# Side-chain swaps in a minibinder for molybdopterin converting factor

The target is molybdopterin converting factor from an unclassified Flavihumibacter.

Target sequence: MNSEINIMVFGQLAELTGSTSVRVNLPEDTESLKKLLLQQFPVLVNYNFIIAVDKRTITENSNLYEGATIAILPPFSGG

Starting binder sequence: MSEEASRLLTELDVEALIYNALIMFNDLAERRGLSPEEAERITRRKLRRFIGRVKLTPRLRRRLLREAGRAIEEAKRQ

The predicted pose of the binder on its target:
């Protein structure tokens, strides 16, 4: 399946999704990714999380591609 | 104020902190234009400050510091 990607899930988010890894069909961009995650795991609407692509935080809607490294994780509190 | 306000961190928390340290380093070096050495110094300082506020077993503390350091070193070679 050439159009699926793996999303690494860290910390307490893994308890909410039930796994440290979630597979989804490759969305066009990070806004679409957020929508897919909230559709699949509605409980995430209640939690702040960050999306990292290729080991960097996103600052705006970003295109996704096959092979991108994608993670969701709790914010680093204390700032 | 009581030390009981802090919870004991788990393996899952440590995995998240290692990855957070890596992305903080990358953001500092790439987007903020800091030298790799300065980005590492700031990242390690923030990590040490966080460790001082939470409860970790000695084993997990050592793992966290070692693996965050390794991730930063790998990132510096890119």
């Amino acid at each position: 399946m050439n159009s699926e990607i793996n999303i690494m899930v860290f910390g307490q988010l893994a308890e909410l999704t039930g796994s440290t890894s979630v597979r989804v069909n490759l969305p066009e961009d990070t806004e679409s990714l957020k929508k897919l995650l909230l559709q699949q795991f509605p409980v995430l609407v209640n939690y702040n999380f960050i999306i990292a692509v290729d080991k960097r935080t996103i600052t705006e809607n970003s295109n996704l591609y096959e092979g991108a490294t994608i993670a969701i994780l709790p914010p680093f509190s204390g700032g | 104020m009581s030390e009981e306000a802090s919870r004991l961190l788990t393996e899952l928390d440590v995995e998240a902190l290692i990855y957070n340290a890596l992305i903080m380093f990358n953001d500092l070096a790439e987007r903020r234009g800091l030298s790799p050495e300065e980005a590492e110094r700031i990242t390690r300082r923030k990590l040490r400050r966080f460790i001082g506020r939470v409860k970790l077993t000695p084993r997990l503390r050592r793992r966290l510091l070692r693996e965050a350091g390794r991730a930063i070193e790998e990132a510096k070679r890119q």

Every structure and every effect on binding described here is a computed prediction, not a measurement.

## The first helix and the N-terminal loop

Trial 1 puts proline in place of the binder's Glu3 and histidine in place of Asn20, and the model suggests higher affinity than for the starting design. On the binder's first helix, Asn20 lies against target Leu73 and Phe76 and hydrogen-bonds to the backbone of target Pro74. Histidine keeps all of this and also reaches target Ile50 and Pro75, plausibly because its ring combines hydrogen bonding with a broader surface. Pro3 makes no lasting contact, though its contribution cannot be separated out. Both swaps enter the baseline, the best design so far, on which each new trial is built.

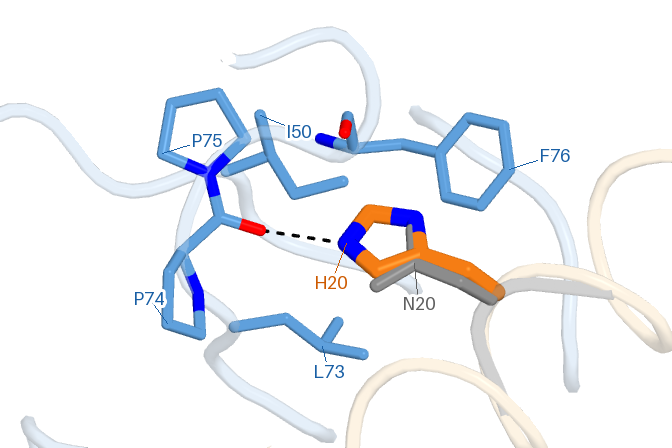
Histidine (orange) in place of binder Asn20 (gray), with target Ile50, Leu73, Pro74, Pro75 and Phe76 in blue. The close-ups each come from a single predicted structure, whose polar contacts are dashed; the text goes by what most predictions agree on, which may be fewer bonds.

Carrying phenylalanine in place of Tyr19 and methionine in place of Arg31, the binder in trial 2 is predicted to bind far worse than the baseline. Phenylalanine keeps the tyrosine's contacts with target Met8, Phe10, Ala71 and Leu73, and adds Lys55. Arg31 hydrogen-bonds to the backbone and side chain of target Thr57, whereas methionine finds no steady partner. Those lost bonds are a likely cost, although the missing tyrosine hydroxyl may also matter. Neither swap is kept.

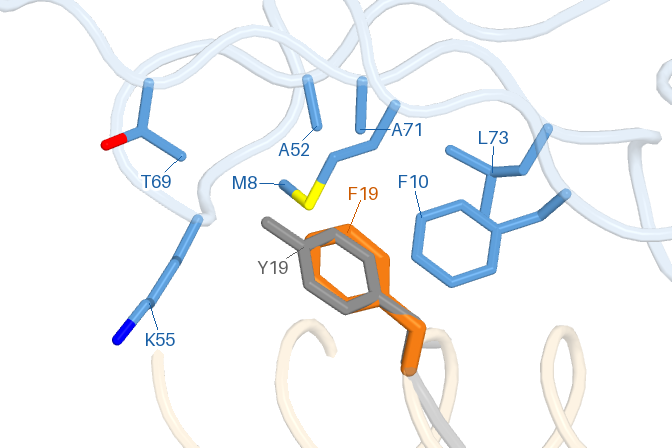
Phenylalanine in place of binder Tyr19, with target residues including Met8, Phe10, Lys55, Ala71 and Leu73.

Trial 3 tries tyrosine in place of the binder's Glu4, and predicted binding improves. The glutamate, in the N-terminal loop, has no stable contact, while tyrosine grazes target Pro74, Pro75 and Phe76. Binder Pro3 also settles against target Pro74, and binder Glu30 against target Arg56. An aromatic ring probably suits this nonpolar, proline-rich patch better than a carboxylate does. Tyr4 joins the baseline.

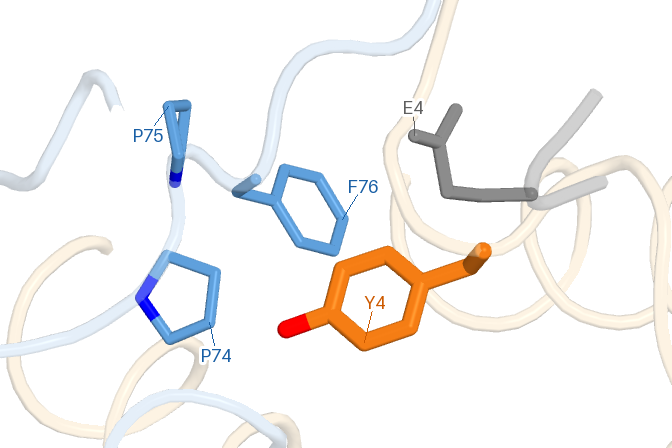
Tyrosine in place of binder Glu4 near target Pro74, Pro75 and Phe76, with the old binder laid onto the new pose.

With valine in place of Ala29 in trial 4, the binder's modelled hold on the target is essentially unchanged. Neither side chain engages the target from this spot on the first helix, which may explain the indifference, even though binder Ile23 loses touch with target Thr57. The baseline keeps alanine.

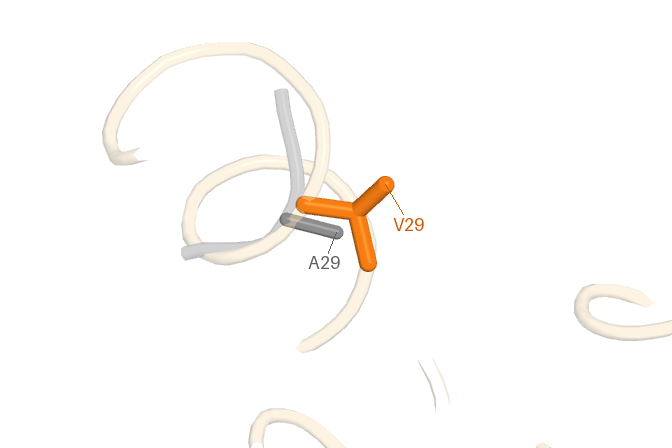
Valine in place of binder Ala29, with no target residue near enough to draw.

## Along the helix's contact face

In trial 5, the model suggests that isoleucine in place of the binder's His20 and histidine in place of Leu22 leave affinity far lower. His22 still rests on target Lys55, as leucine does. Ile20, however, meets only target Phe10, giving up the histidine's contacts around target Pro74, to whose backbone its side chain cannot hydrogen-bond. The binder shifts, and its Leu17 leaves target Phe76. This suggests that position 20 helps seat the helix, though the swaps are not tested apart. Both are dropped.

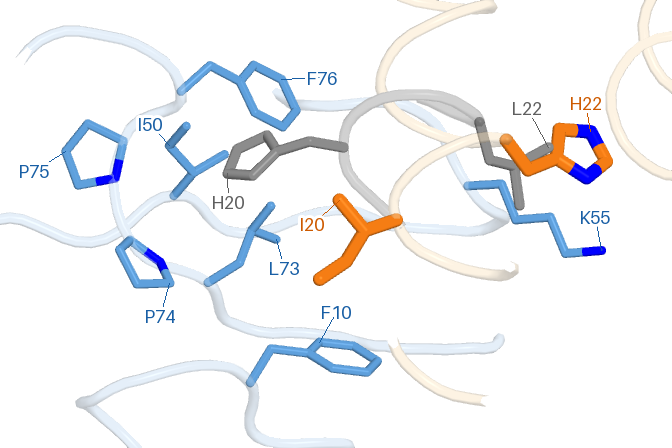
Isoleucine in place of binder His20 and histidine in place of Leu22, with target residues including Phe10, Lys55, Pro74 and Phe76.

Carrying glutamate in place of Arg7 and leucine in place of Arg31, the binder in trial 6 is expected to bind worse than the baseline. Loop position 7 loses a faint contact with target Gln12. Leucine only brushes target Thr59 and has no polar group to replace arginine's bonds to target Thr57. Either loss could contribute, and the baseline stands.

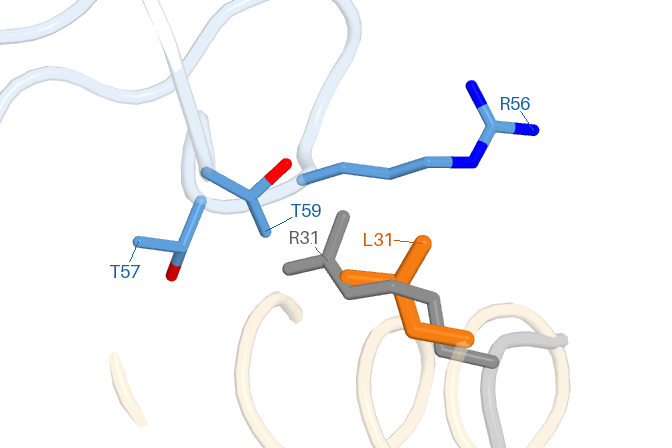
Leucine in place of binder Arg31, with target Arg56, Thr57 and Thr59.

Trial 7 puts histidine in place of the binder's Leu12 and phenylalanine in place of Arg31, and predicted binding worsens sharply. Leu12 sits against target Gly11, while histidine merely skims target Gly11, Ala14 and Thr20. Phe31 leans on target Arg56 but forfeits the bonds to target Thr57. The pair seems to trade close fit and directed hydrogen bonds for looser contact, and it is discarded.

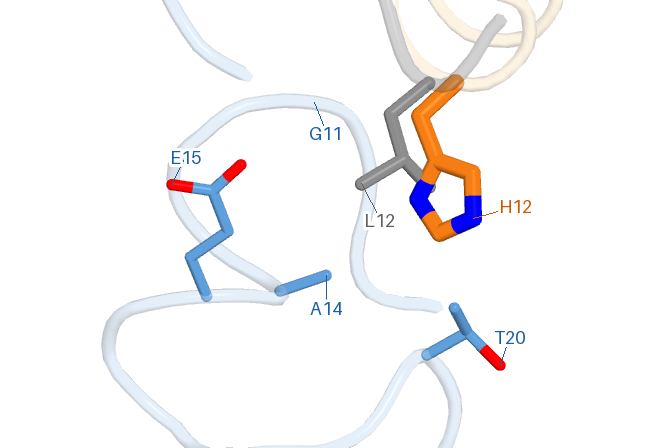
Histidine in place of binder Leu12, with target Gly11, Ala14, Glu15 and Thr20.

## Beside the target's Lys55 to Thr57 loop

With glutamine in place of Leu22 and tyrosine in place of Asp27 in trial 8, the binder's computed hold loosens greatly. Glutamine keeps the contact with target Lys55. Asp27 hydrogen-bonds to target Thr57, but the much larger tyrosine lies against target Phe76 instead. The binder moves, pulling its Leu17 off target Phe76 and its Tyr19 off target Ala71. A new aromatic contact apparently cannot pay for that rearrangement, and neither swap is kept.

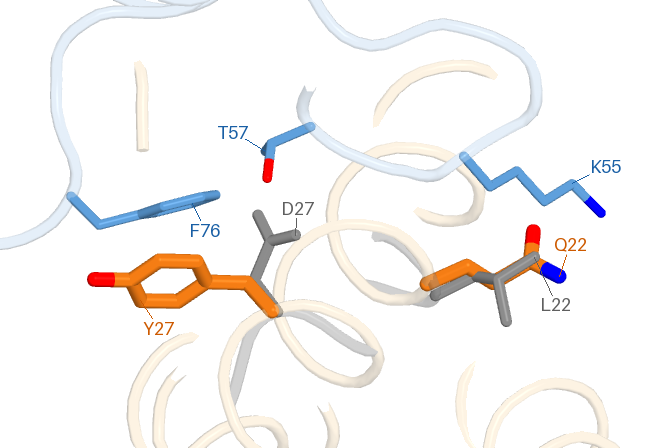
Tyrosine in place of binder Asp27 and glutamine in place of Leu22 near target Lys55, Thr57 and Phe76, with the old binder laid onto the new pose.

For trial 9, the model suggests that aspartate in place of the binder's Asn26 lowers affinity. Asparagine hydrogen-bonds to the backbone of target Lys55, while aspartate only grazes target Lys55 and Arg56. Binder Asp27 also loses its bond to target Thr57. A negative charge looks attractive beside these basic residues, but the backbone probably needs a hydrogen-bond donor, which an amide supplies and a carboxylate cannot. Asn26 stays.

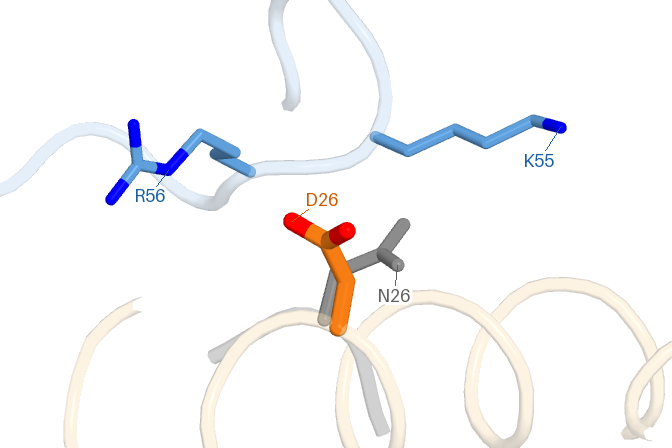
Aspartate in place of binder Asn26, with target Lys55 and Arg56.

Carrying valine in place of Arg7 and glutamine in place of Asn26, the binder in trial 10 is predicted to bind far worse. The model cannot place it reliably, so there are no new contacts to interpret. Glutamine's extra carbon might misalign the amide that bonds to target Lys55, but this is conjecture, and Arg7, which brushes target Gln12, changes too. The baseline stands.

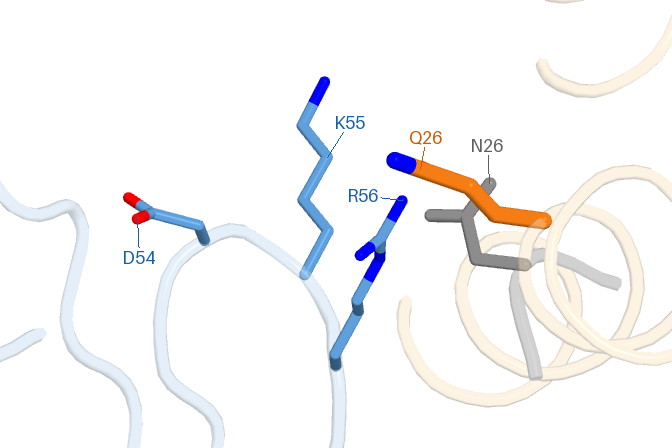
Glutamine in place of binder Asn26, with target Asp54, Lys55 and Arg56.

## Around target Phe10 and Pro74

Trial 11 puts phenylalanine in place of the binder's Pro3 and alanine in place of its Glu15, and predicted binding falls steeply. Phenylalanine keeps proline's contact with target Pro74 and adds target Gln12, while position 15 grazes target Phe10 either way. Binder Ile23 parts from target Thr57, but that also happens harmlessly in trial 4. The contacts do not explain this result. Both swaps are dropped.

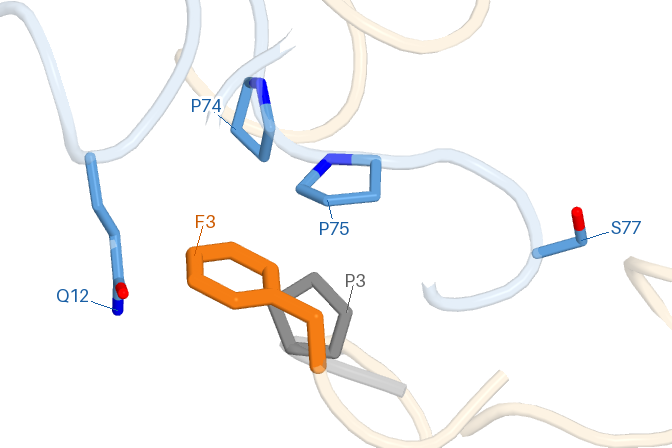
Phenylalanine in place of binder Pro3, with target Gln12, Pro74, Pro75 and Ser77.

With isoleucine in place of His20 and alanine in place of Leu22 in trial 12, the binder's modelled hold is much looser. Alanine still touches target Lys55. Isoleucine meets target Phe10 and Leu73, but loses target Ile50, Pro75 and Phe76 along with the bond to Pro74. The echo of trial 5 points toward His20, although both trials also remove Leu22. The baseline retains both residues.

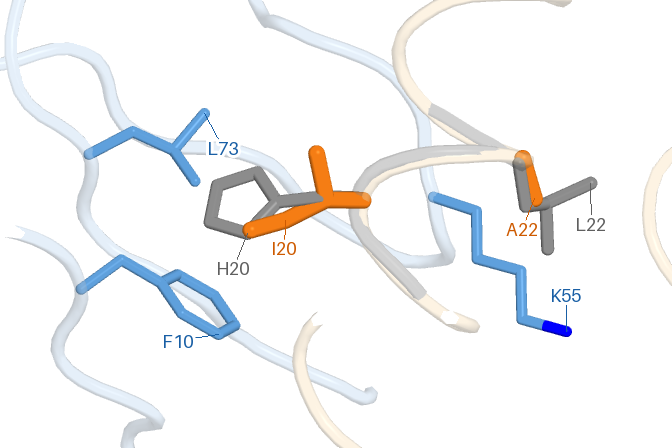
Isoleucine in place of binder His20 and alanine in place of Leu22 near target Phe10, Lys55 and Leu73, with the old binder laid onto the new pose.

## The N-terminus and the length of the first helix

In trial 13, the model suggests that proline in place of the binder's Met1 and aspartate in place of Glu30 raise affinity. Position 1 brushes target Gly78 before and after. The shorter aspartate keeps the salt bridge to target Arg56 without lying against it as glutamate does. These contacts offer no clear reason for the gain. Both swaps join the baseline.

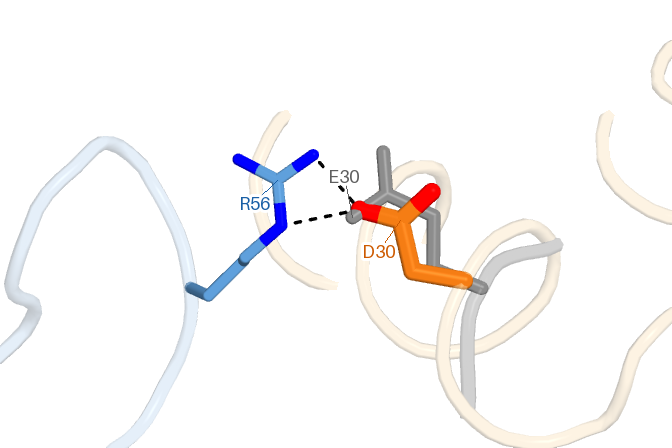
Aspartate in place of binder Glu30, with target Arg56.

Carrying tyrosine in place of Pro1 and serine in place of both Leu12 and Arg31, the binder in trial 14 is expected to bind worse. Tyr1 gains a backbone-to-backbone hydrogen bond with target Gly79. However, Ser12 only skims target Gly11, where leucine rests on target Gly11 and Glu15, and Ser31 loses the bonds to target Thr57. Serine is probably too short for either job. None of the swaps is kept.

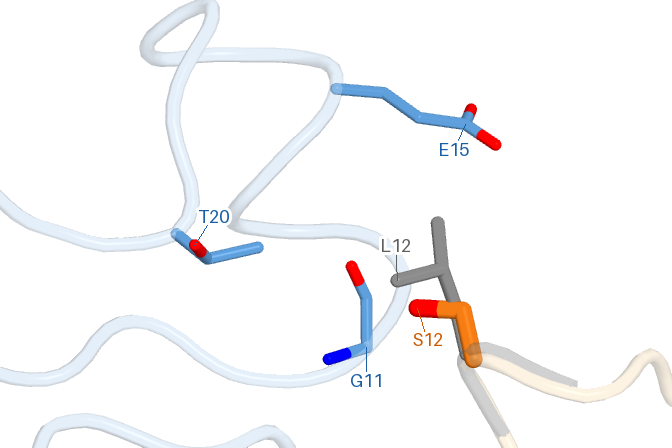
Serine in place of binder Leu12, with target Gly11, Glu15 and Thr20.

Trial 15 gives the binder glycine in place of Ser6, valine in place of Ile23 and alanine in place of Asp30, and predicted binding improves. Position 6 has no steady contact either way. Valine stays against target Lys55 and Arg56 while exchanging Ala52 for Thr57. Alanine rests on target Arg56 without a salt bridge, so that charge pair appears dispensable. Binder Tyr4 settles onto target Pro74 and binder Arg31 onto target Thr59, although Arg31 also nears the like charge of target Arg56, and binder Leu12 and His20 lose some contact. Smaller side chains may let the helix sit more comfortably against this loop, but no single swap can take the credit. All three enter the baseline.

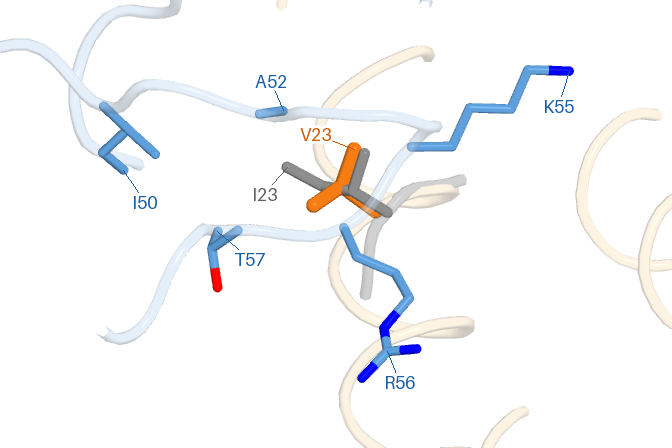
Valine in place of binder Ile23, with target Ile50, Ala52, Lys55, Arg56 and Thr57.

With tyrosine in place of Pro3 and leucine in place of Arg31 in trial 16, the binder's computed hold is about the same. Tyrosine keeps target Pro74 and Pro75, spreads onto target Gln12, Leu13, Tyr47 and Asn48, and hydrogen-bonds to the backbone of that asparagine. Leucine loses arginine's contacts with target Thr57 and Thr59. A gain at one site may offset a loss at the other. The baseline is unchanged.

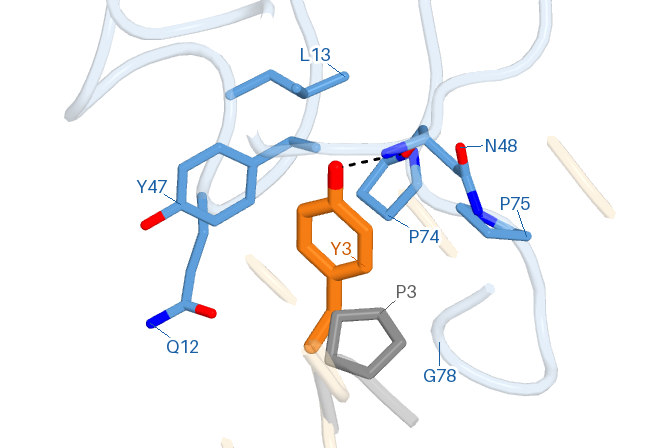
Tyrosine in place of binder Pro3, with target residues including Gln12, Tyr47, Asn48, Pro74 and Pro75.

In trial 17, the model suggests that aspartate in place of the binder's Tyr19 and alanine in place of Arg31 leave affinity far lower. No trustworthy bound arrangement emerges, so only the old contacts can guide an explanation. Aspartate would put a charge on the nonpolar patch of target Met8, Phe10, Ala71 and Leu73, and alanine could not supply arginine's bonds to target Thr57. Neither swap is kept.

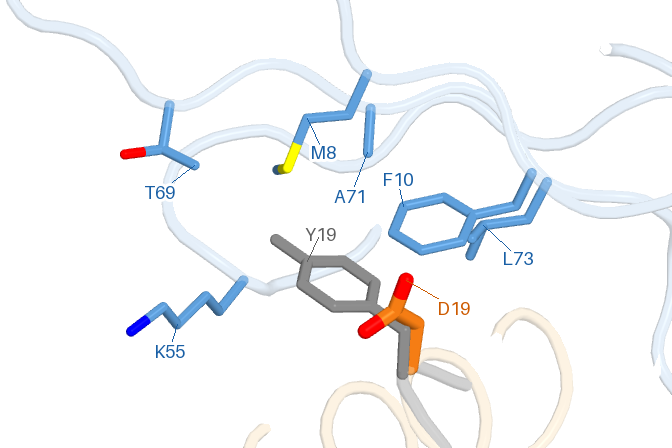
Aspartate in place of binder Tyr19 near target Met8, Phe10, Ala71 and Leu73, with the variant laid onto the earlier design's pose.

## The whole interface

The best design is the one from trial 15, which differs from the start by Pro1, Pro3, Tyr4, Gly6, His20, Val23 and Ala30. It is predicted to bind far better than the starting binder, and its interface is modelled with confidence.

Final binder sequence: PSPYAGRLLTELDVEALIYHALVMFNDLAARRGLSPEEAERITRRKLRRFIGRVKLTPRLRRRLLREAGRAIEEAKRQ

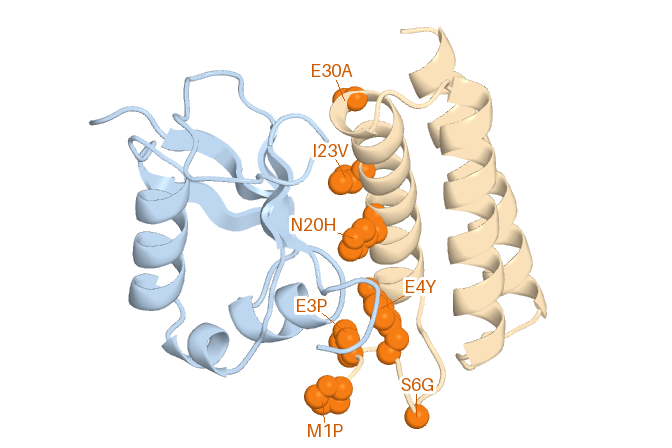
The final complex, with the target in pale blue, the binder in pale orange and side chains that differ from the start as orange spheres.

The predictions favor a first helix that covers the target's nonpolar surface. Binder Ala16 and the aromatic Tyr19 lie over the patch around target Phe10, while binder Leu17 and Met24, with Leu47 and Phe50 from the second helix, gather around target Phe76. At position 20 they favor histidine, a ring that can also hydrogen-bond to the backbone of target Pro74. Binder Pro3 and Tyr4 meet the same proline, and tyrosine at position 4 is the only gain traced to a single swap.

Along the target's loop from Lys55 to Thr59, the predictions favor well-placed hydrogen bonds over simple charge matching. Binder Asn26, Asp27 and Arg31 supply those bonds, while Leu22 and the compact Val23 and Ala30 provide nonpolar contact. The clearest thing to avoid is aspartate at binder position 26. Combined swaps also argue against isoleucine at 20, a charge at 19 and a bulky ring at 27. Arg31 is never changed alone, but no design lacking it improves on its baseline, so the predictions favor keeping its long, hydrogen-bonding side chain within reach of target Thr57.